Engineer: A methionine on a target helix, just past a proline, marks this site on the UPF0311 protein RHODOSMS8_03775 from Alphaproteobacteria.

The target sequence is: MSTLETEFLFEIDAELREPNLMIGAVPEGSRMIAHVEGGTFKGPRIKGTMPASGGDWVLARADGSIKIDVRAALTTDDGHNIYTYYGGRIVMTPEQMGALGDRAAAEALDPSTYYFRTNPLFEAAMDGPYAWLNHVVAVGIGRLTAKGVAYKVYALK

The starting 94-residue minibinder is: MNRKEKVRAALNLPPEELIAYIERFLRRVRAGEEEDLSQEEIFFRVVGLISQAQQVKEDPDLSPEVKRELSYLIEELEKALMQLARENQQRAAQ

Predicted structure:
């Protein structure tokens, strides 16, 4: 068997603060910090909101790829806080890259034409109803939105 | 053709035309003539141009002179990123 089995966990719509913080050209590439301002997530086993806590320490690298480096929180509708963190990659053409600074134009890009993948991990309180997340390795399939980013997140089985 | 469409078209240029485009773009940005573009739009266009210039520079058939010009322009684009970061910091402090 050469395929992965997955379970859909949730879709998340993250709202990113405007403006992003530009660091500029650094030895590793071009750095920007995209802070989370809010958001929602919903799935069969868990749903809630994103507090305005965390962000993505974005790096555009010399080969044109974007390195994702996120630390963020989720707050469930029943009041539990969950830490999530992940890396990832965005790979797109230079033309697509030029559109990213206009979030409406970025949202208009066809997600099937760029690569946007992440590897979320979670920490949830051991005595709470979401402790099963502590044992999950997930993948995220991302797309650009007018408010920031969205992911469909799947657990590896 | 609006400014966004003009930028998209330019990103598919041959090396010599890419050089001319980058030179014109940098001149306009430094002169404050890109008033229709937000700081983030300028940032990502600069990042896209760096990426394209780096990719084109790897062509083994490229003349050494064109390769040196692309290397120089990459440095100038990086300076533009640093200037944008200073301006962004001023706006974030307001």

How do they meet?

Analyst: All structures and binding outcomes here are computed, not measured. That methionine is the target's M97. Binder helix 3 lies against it and reaches the target's M22 and M32, while binder helix 4 follows the target strand from M22 to A25.

Engineer: Is binding gained or reduced with the binder substitutions S38->L + F44->I + N88->L?

Analyst: Greatly reduced, by prediction, so the start remains the incumbent. Originally, F44 nestles among target M32, M97, L100 and G101, N88 hydrogen-bonds to the backbone of target N20 and M22, and loop residue S38 grazes target G101. The variant cannot be placed reliably. Losing the ring or the amide could be responsible.

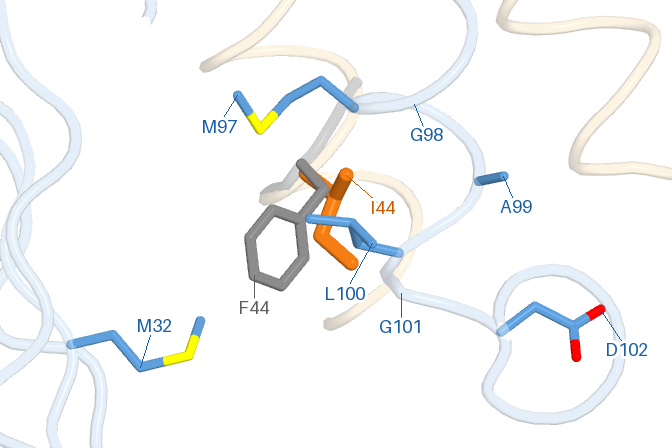
F44->I, overlaid on the earlier pose near target M32, M97, L100 and G101, with the old side chain gray, the new orange and the target blue. These views use one predicted model apiece and draw its polar contacts as dashes; a bond that most other predictions lack is treated as absent in the text.

Engineer: Good or bad for binding: Q39->Y?

Analyst: Bad, in the prediction. On helix 3, glutamine brushes target M22, whereas tyrosine finds no lasting partner. The binder's F44 also loses target M97, and its N88 loses its backbone hydrogen bonds, suggesting that the bulky ring shifts the fit.

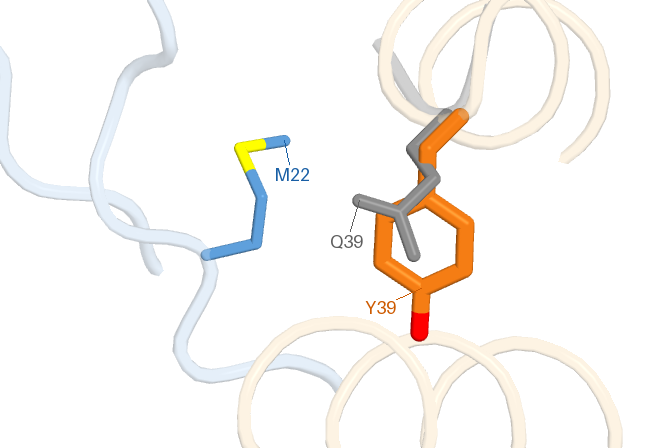
Q39->Y beside target M22.

Engineer: How would you describe the impact of M82->N on binding?

Analyst: Positive, most likely, and that prediction makes it the incumbent. Methionine on helix 4 only skims target A25. Asparagine rests against it and hydrogen-bonds to its backbone, plausibly because a short amide suits an exposed strand edge. Binder L81 also gains target S30, though binder F44 loses target M97.

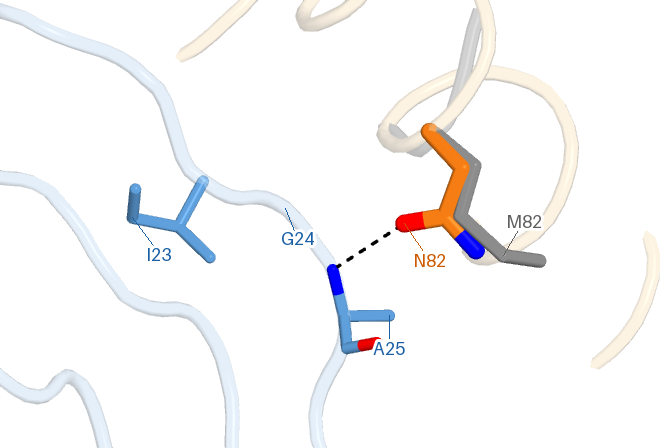
M82->N beside target I23, G24 and A25.

Engineer: Does the R24->E + F43->Y + R45->N variant bind more tightly than the incumbent?

Analyst: No, it is predicted to bind about as tightly, and is not kept. On helix 3, Y43 retains phenylalanine's contacts with target M22 and M32 and adds hydrogen bonds to the backbone of target G24 and R31. N45 touches target G98 less than arginine does, and binder position 24 stays off the interface. Gains and losses may cancel.

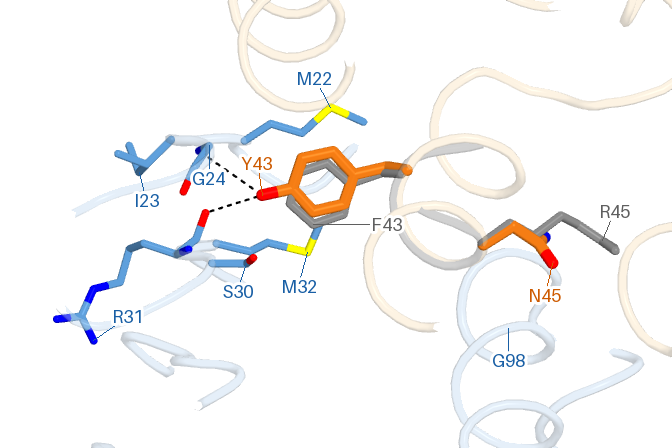
F43->Y + R45->N with target M22, G24, R31, M32 and G98.

Engineer: Is binding gained or reduced with L11->V + F43->Y + V47->L?

Analyst: Gained, as modelled, giving a new incumbent. Y43 makes those same hydrogen bonds. The longer L47 keeps target M97 and reaches target A60, while V11 on helix 1 draws back from target P94 and E95. Fuller hydrophobic packing at 47 may help, but no substitution is isolated.

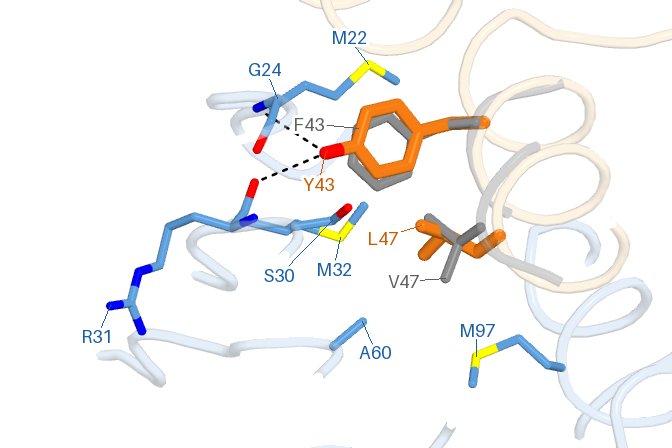
F43->Y + V47->L with target G24, R31, A60 and M97.

Engineer: Good or bad for binding: E41->L + F44->Q + R91->I?

Analyst: Very bad, by prediction. L41 keeps glutamate's contacts with target G101 and D102, and binder position 91 has no stable contact either way. Q44 gains target G98 but loses target M32. A polar amide replacing a ring in greasy surroundings is the likeliest cause.

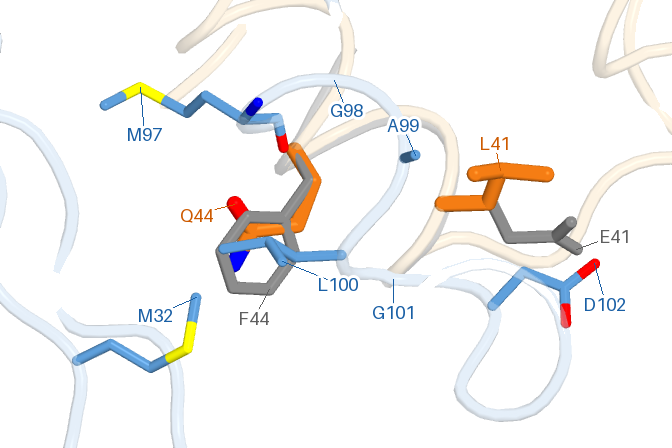
F44->Q + E41->L with target M32, L100, G101 and D102.

Engineer: What is the impact of Q39->M + E40->W + Q54->I + L84->M?

Analyst: Most likely strongly negative, the prediction says. W40 reaches target M32 but forfeits glutamate's hydrogen bonds to target N20, and binder Y43 trades its backbone bonds for one to target S30. I54 settles closer to target A62, while M39 and M84 still only graze target M22. Tryptophan's bulk may displace the tyrosine.

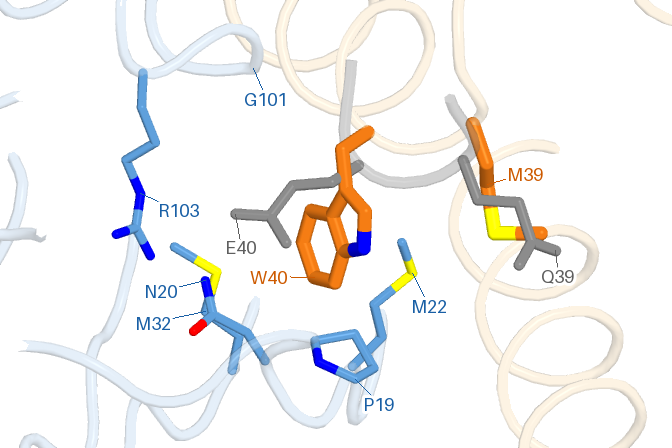
E40->W + Q39->M near target N20, M22 and M32.

Engineer: Does Q39->D + R45->N + S51->M + Q52->L bind more tightly than the incumbent?

Analyst: Yes, more tightly as computed, and it takes over. Serine at 51 meets only target P94, whereas methionine spans target G64, P94 and M97. L52 offers that proline a nonpolar neighbor in place of glutamine, N45 closes on target G98, and D39 stays peripheral. Binder V7 gains target P94 and E95, and binder F44 regains target M97. Better hydrophobic coverage is a plausible reason, though the credit belongs to the group.

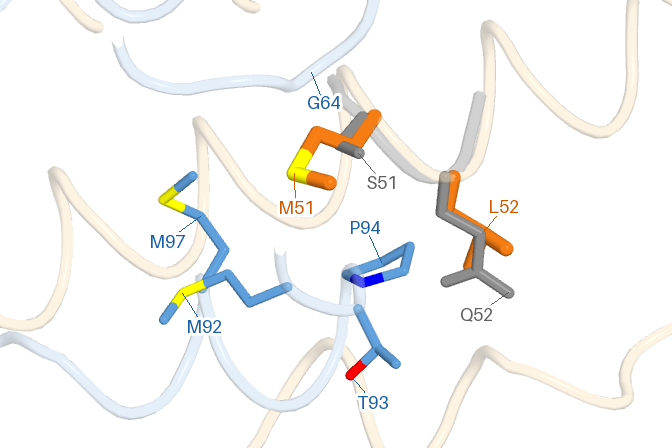
S51->M + Q52->L with target G64, P94 and M97.

Engineer: Is binding gained or reduced with L47->F?

Analyst: Reduced, in the prediction. Phenylalanine keeps leucine's contacts with target A60 and M97 and adds target S30, to which binder Y43 now hydrogen-bonds. These contacts don't explain the loss; perhaps the rigid ring fits less comfortably.

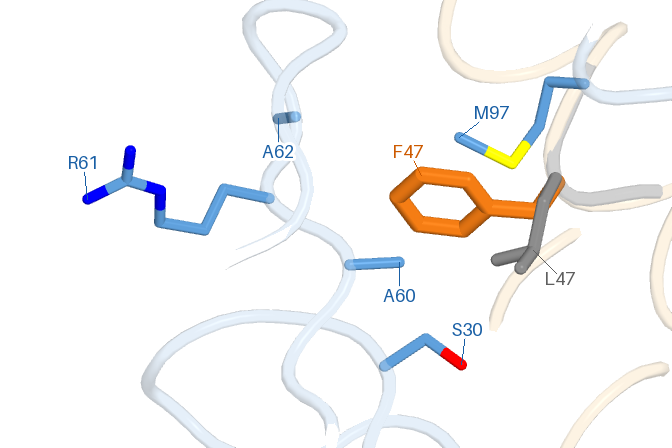
L47->F among target S30, A60 and M97.

Engineer: Good or bad for binding: D39->E + E41->W + M51->H + L52->M?

Analyst: Bad, by a wide computed margin. H51 exchanges target M97 for T93, W41 loses target D102, and binder V7 leaves target P94 and E95. E39 and M52 keep their predecessors' contacts. Polar histidine may cover this hydrophobic patch poorly, though its effect is not separable.

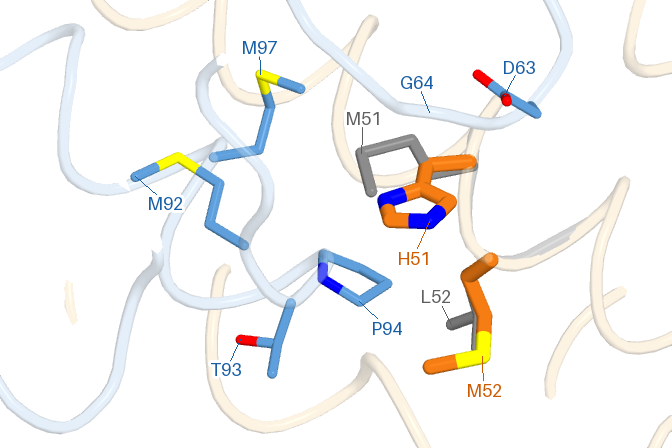
M51->H + L52->M with target G64, T93, P94 and M97.

Engineer: How would you describe the impact of E41->I?

Analyst: Negligible, the prediction suggests, so the incumbent stays. Isoleucine keeps target G101 and D102 and removes a negative charge beside that aspartate, which gains a salt bridge with binder K4. Binder N82, however, loses its packing against target A25. The repulsion seems either minor or offset.

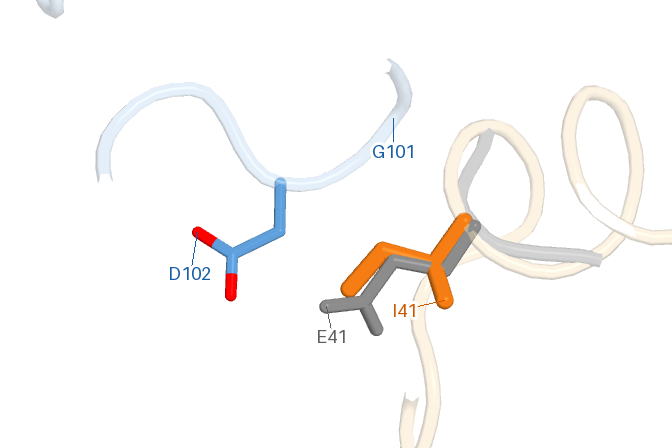
E41->I beside target G101 and D102.

Engineer: Does E41->P + Q55->E + L84->I bind more tightly than the incumbent?

Analyst: No, far less tightly, as modelled. P41 loses target D102, while E55 still meets target P94 and I84 still skims target M22. Such small contact changes explain little. Proline, lacking a backbone NH, may distort helix 3, and E55 brings a charge against a nonpolar ring.

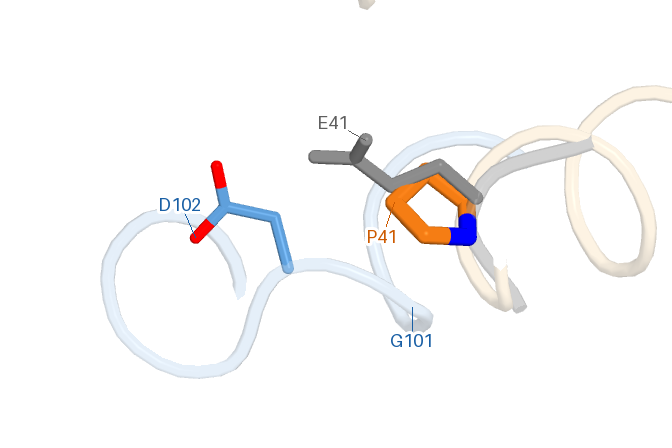
E41->P beside target G101 and D102.

Engineer: Is binding gained or reduced with V7->Y + R8->F + N45->T + M51->V?

Analyst: Sharply reduced, by prediction. On helix 1, Y7 gives up valine's hold on target P94 and E95, although F8 leans more closely on the latter. T45 retreats from target G98. V51 keeps methionine's partners but may fill the space less well, and both valine and threonine are relatively poor helix formers.

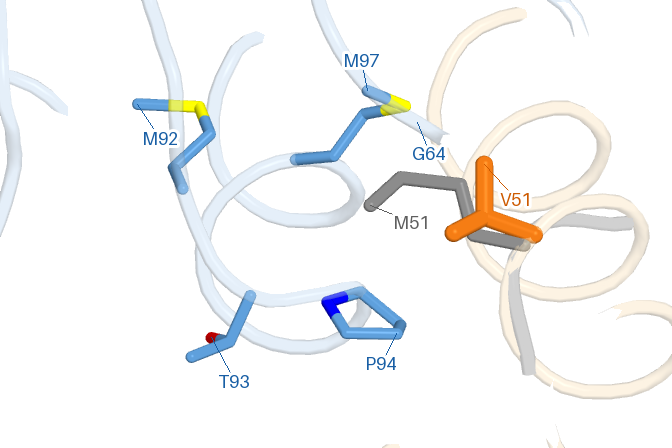
M51->V with target G64, P94 and M97.

Engineer: Good or bad for binding: E40->M?

Analyst: Neither, as computed, and the incumbent stands. Methionine loses the hydrogen bonds to target N20 but stays against target P19 and N20 and adds M22 and G101. Binder N82 loosens against target A25. Packing may compensate, so losing those bonds alone probably doesn't explain the earlier tryptophan variant.

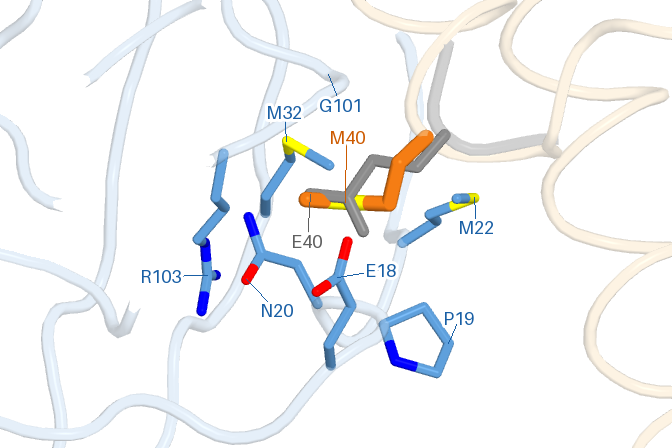
E40->M with target P19, N20, M22 and G101.

Engineer: What impact does F44->H have on binding?

Analyst: A strongly negative one is predicted. Phenylalanine bridges target M32, M97, L100 and G101, but with histidine no dependable binding arrangement emerges. This substitution isolates the position, and suggests that a smaller, polar ring cannot satisfy that hydrophobic pocket.

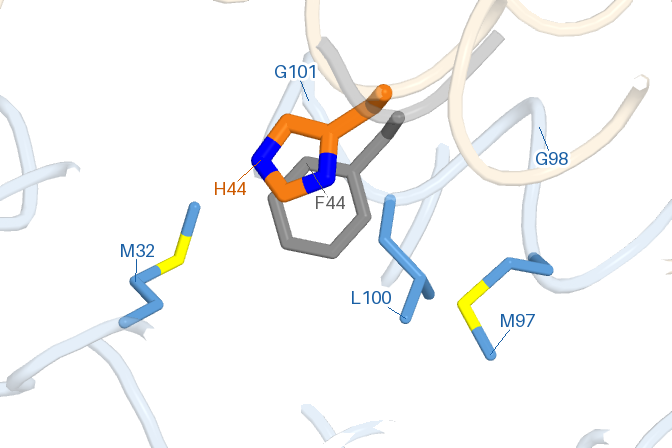
F44->H, overlaid on the earlier pose near target M32, M97, L100 and G101.

Engineer: Which design comes out best overall?

Analyst: The one carrying L11->V + Q39->D + F43->Y + R45->N + V47->L + S51->M + Q52->L + M82->N. It is predicted to bind far better than the start, with a confidently modelled interface.

Its sequence is: MNRKEKVRAAVNLPPEELIAYIERFLRRVRAGEEEDLSDEEIYFNVLGLIMLAQQVKEDPDLSPEVKRELSYLIEELEKALNQLARENQQRAAQ

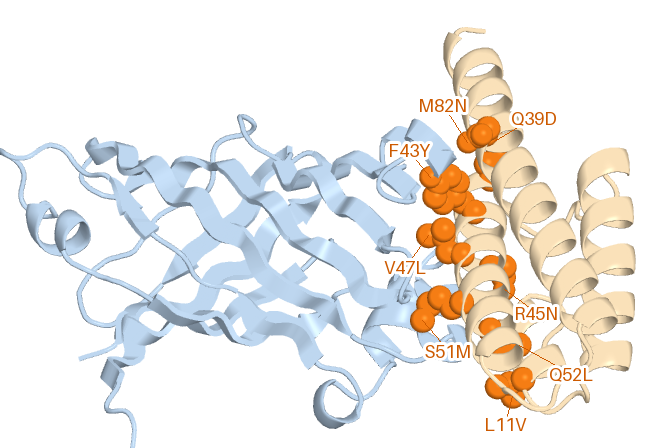
The final complex, with the target pale blue, the binder pale orange and side chains that differ from the start as orange spheres.

Engineer: What does this target want from a binder?

Analyst: The predictions favor a hydrophobic face on helix 3 against the target's methionines. F44 anchors it, and every variant replacing it fares far worse. Leucine suits binder position 47 better than phenylalanine. Binder M51, L52 and V7 cover target P94, though their support comes only from combined substitutions.

They also favor polar groups that reach the target's strand backbone: asparagine at binder position 82, which helps by itself, and possibly tyrosine at 43. Binder positions 40 and 41 tolerate methionine and isoleucine respectively.

They argue against tyrosine at binder position 39 and, less certainly, bulky rings at 7 and 40, proline or tryptophan at 41, and histidine or valine at 51. Extra contacts alone do not ensure better predicted binding.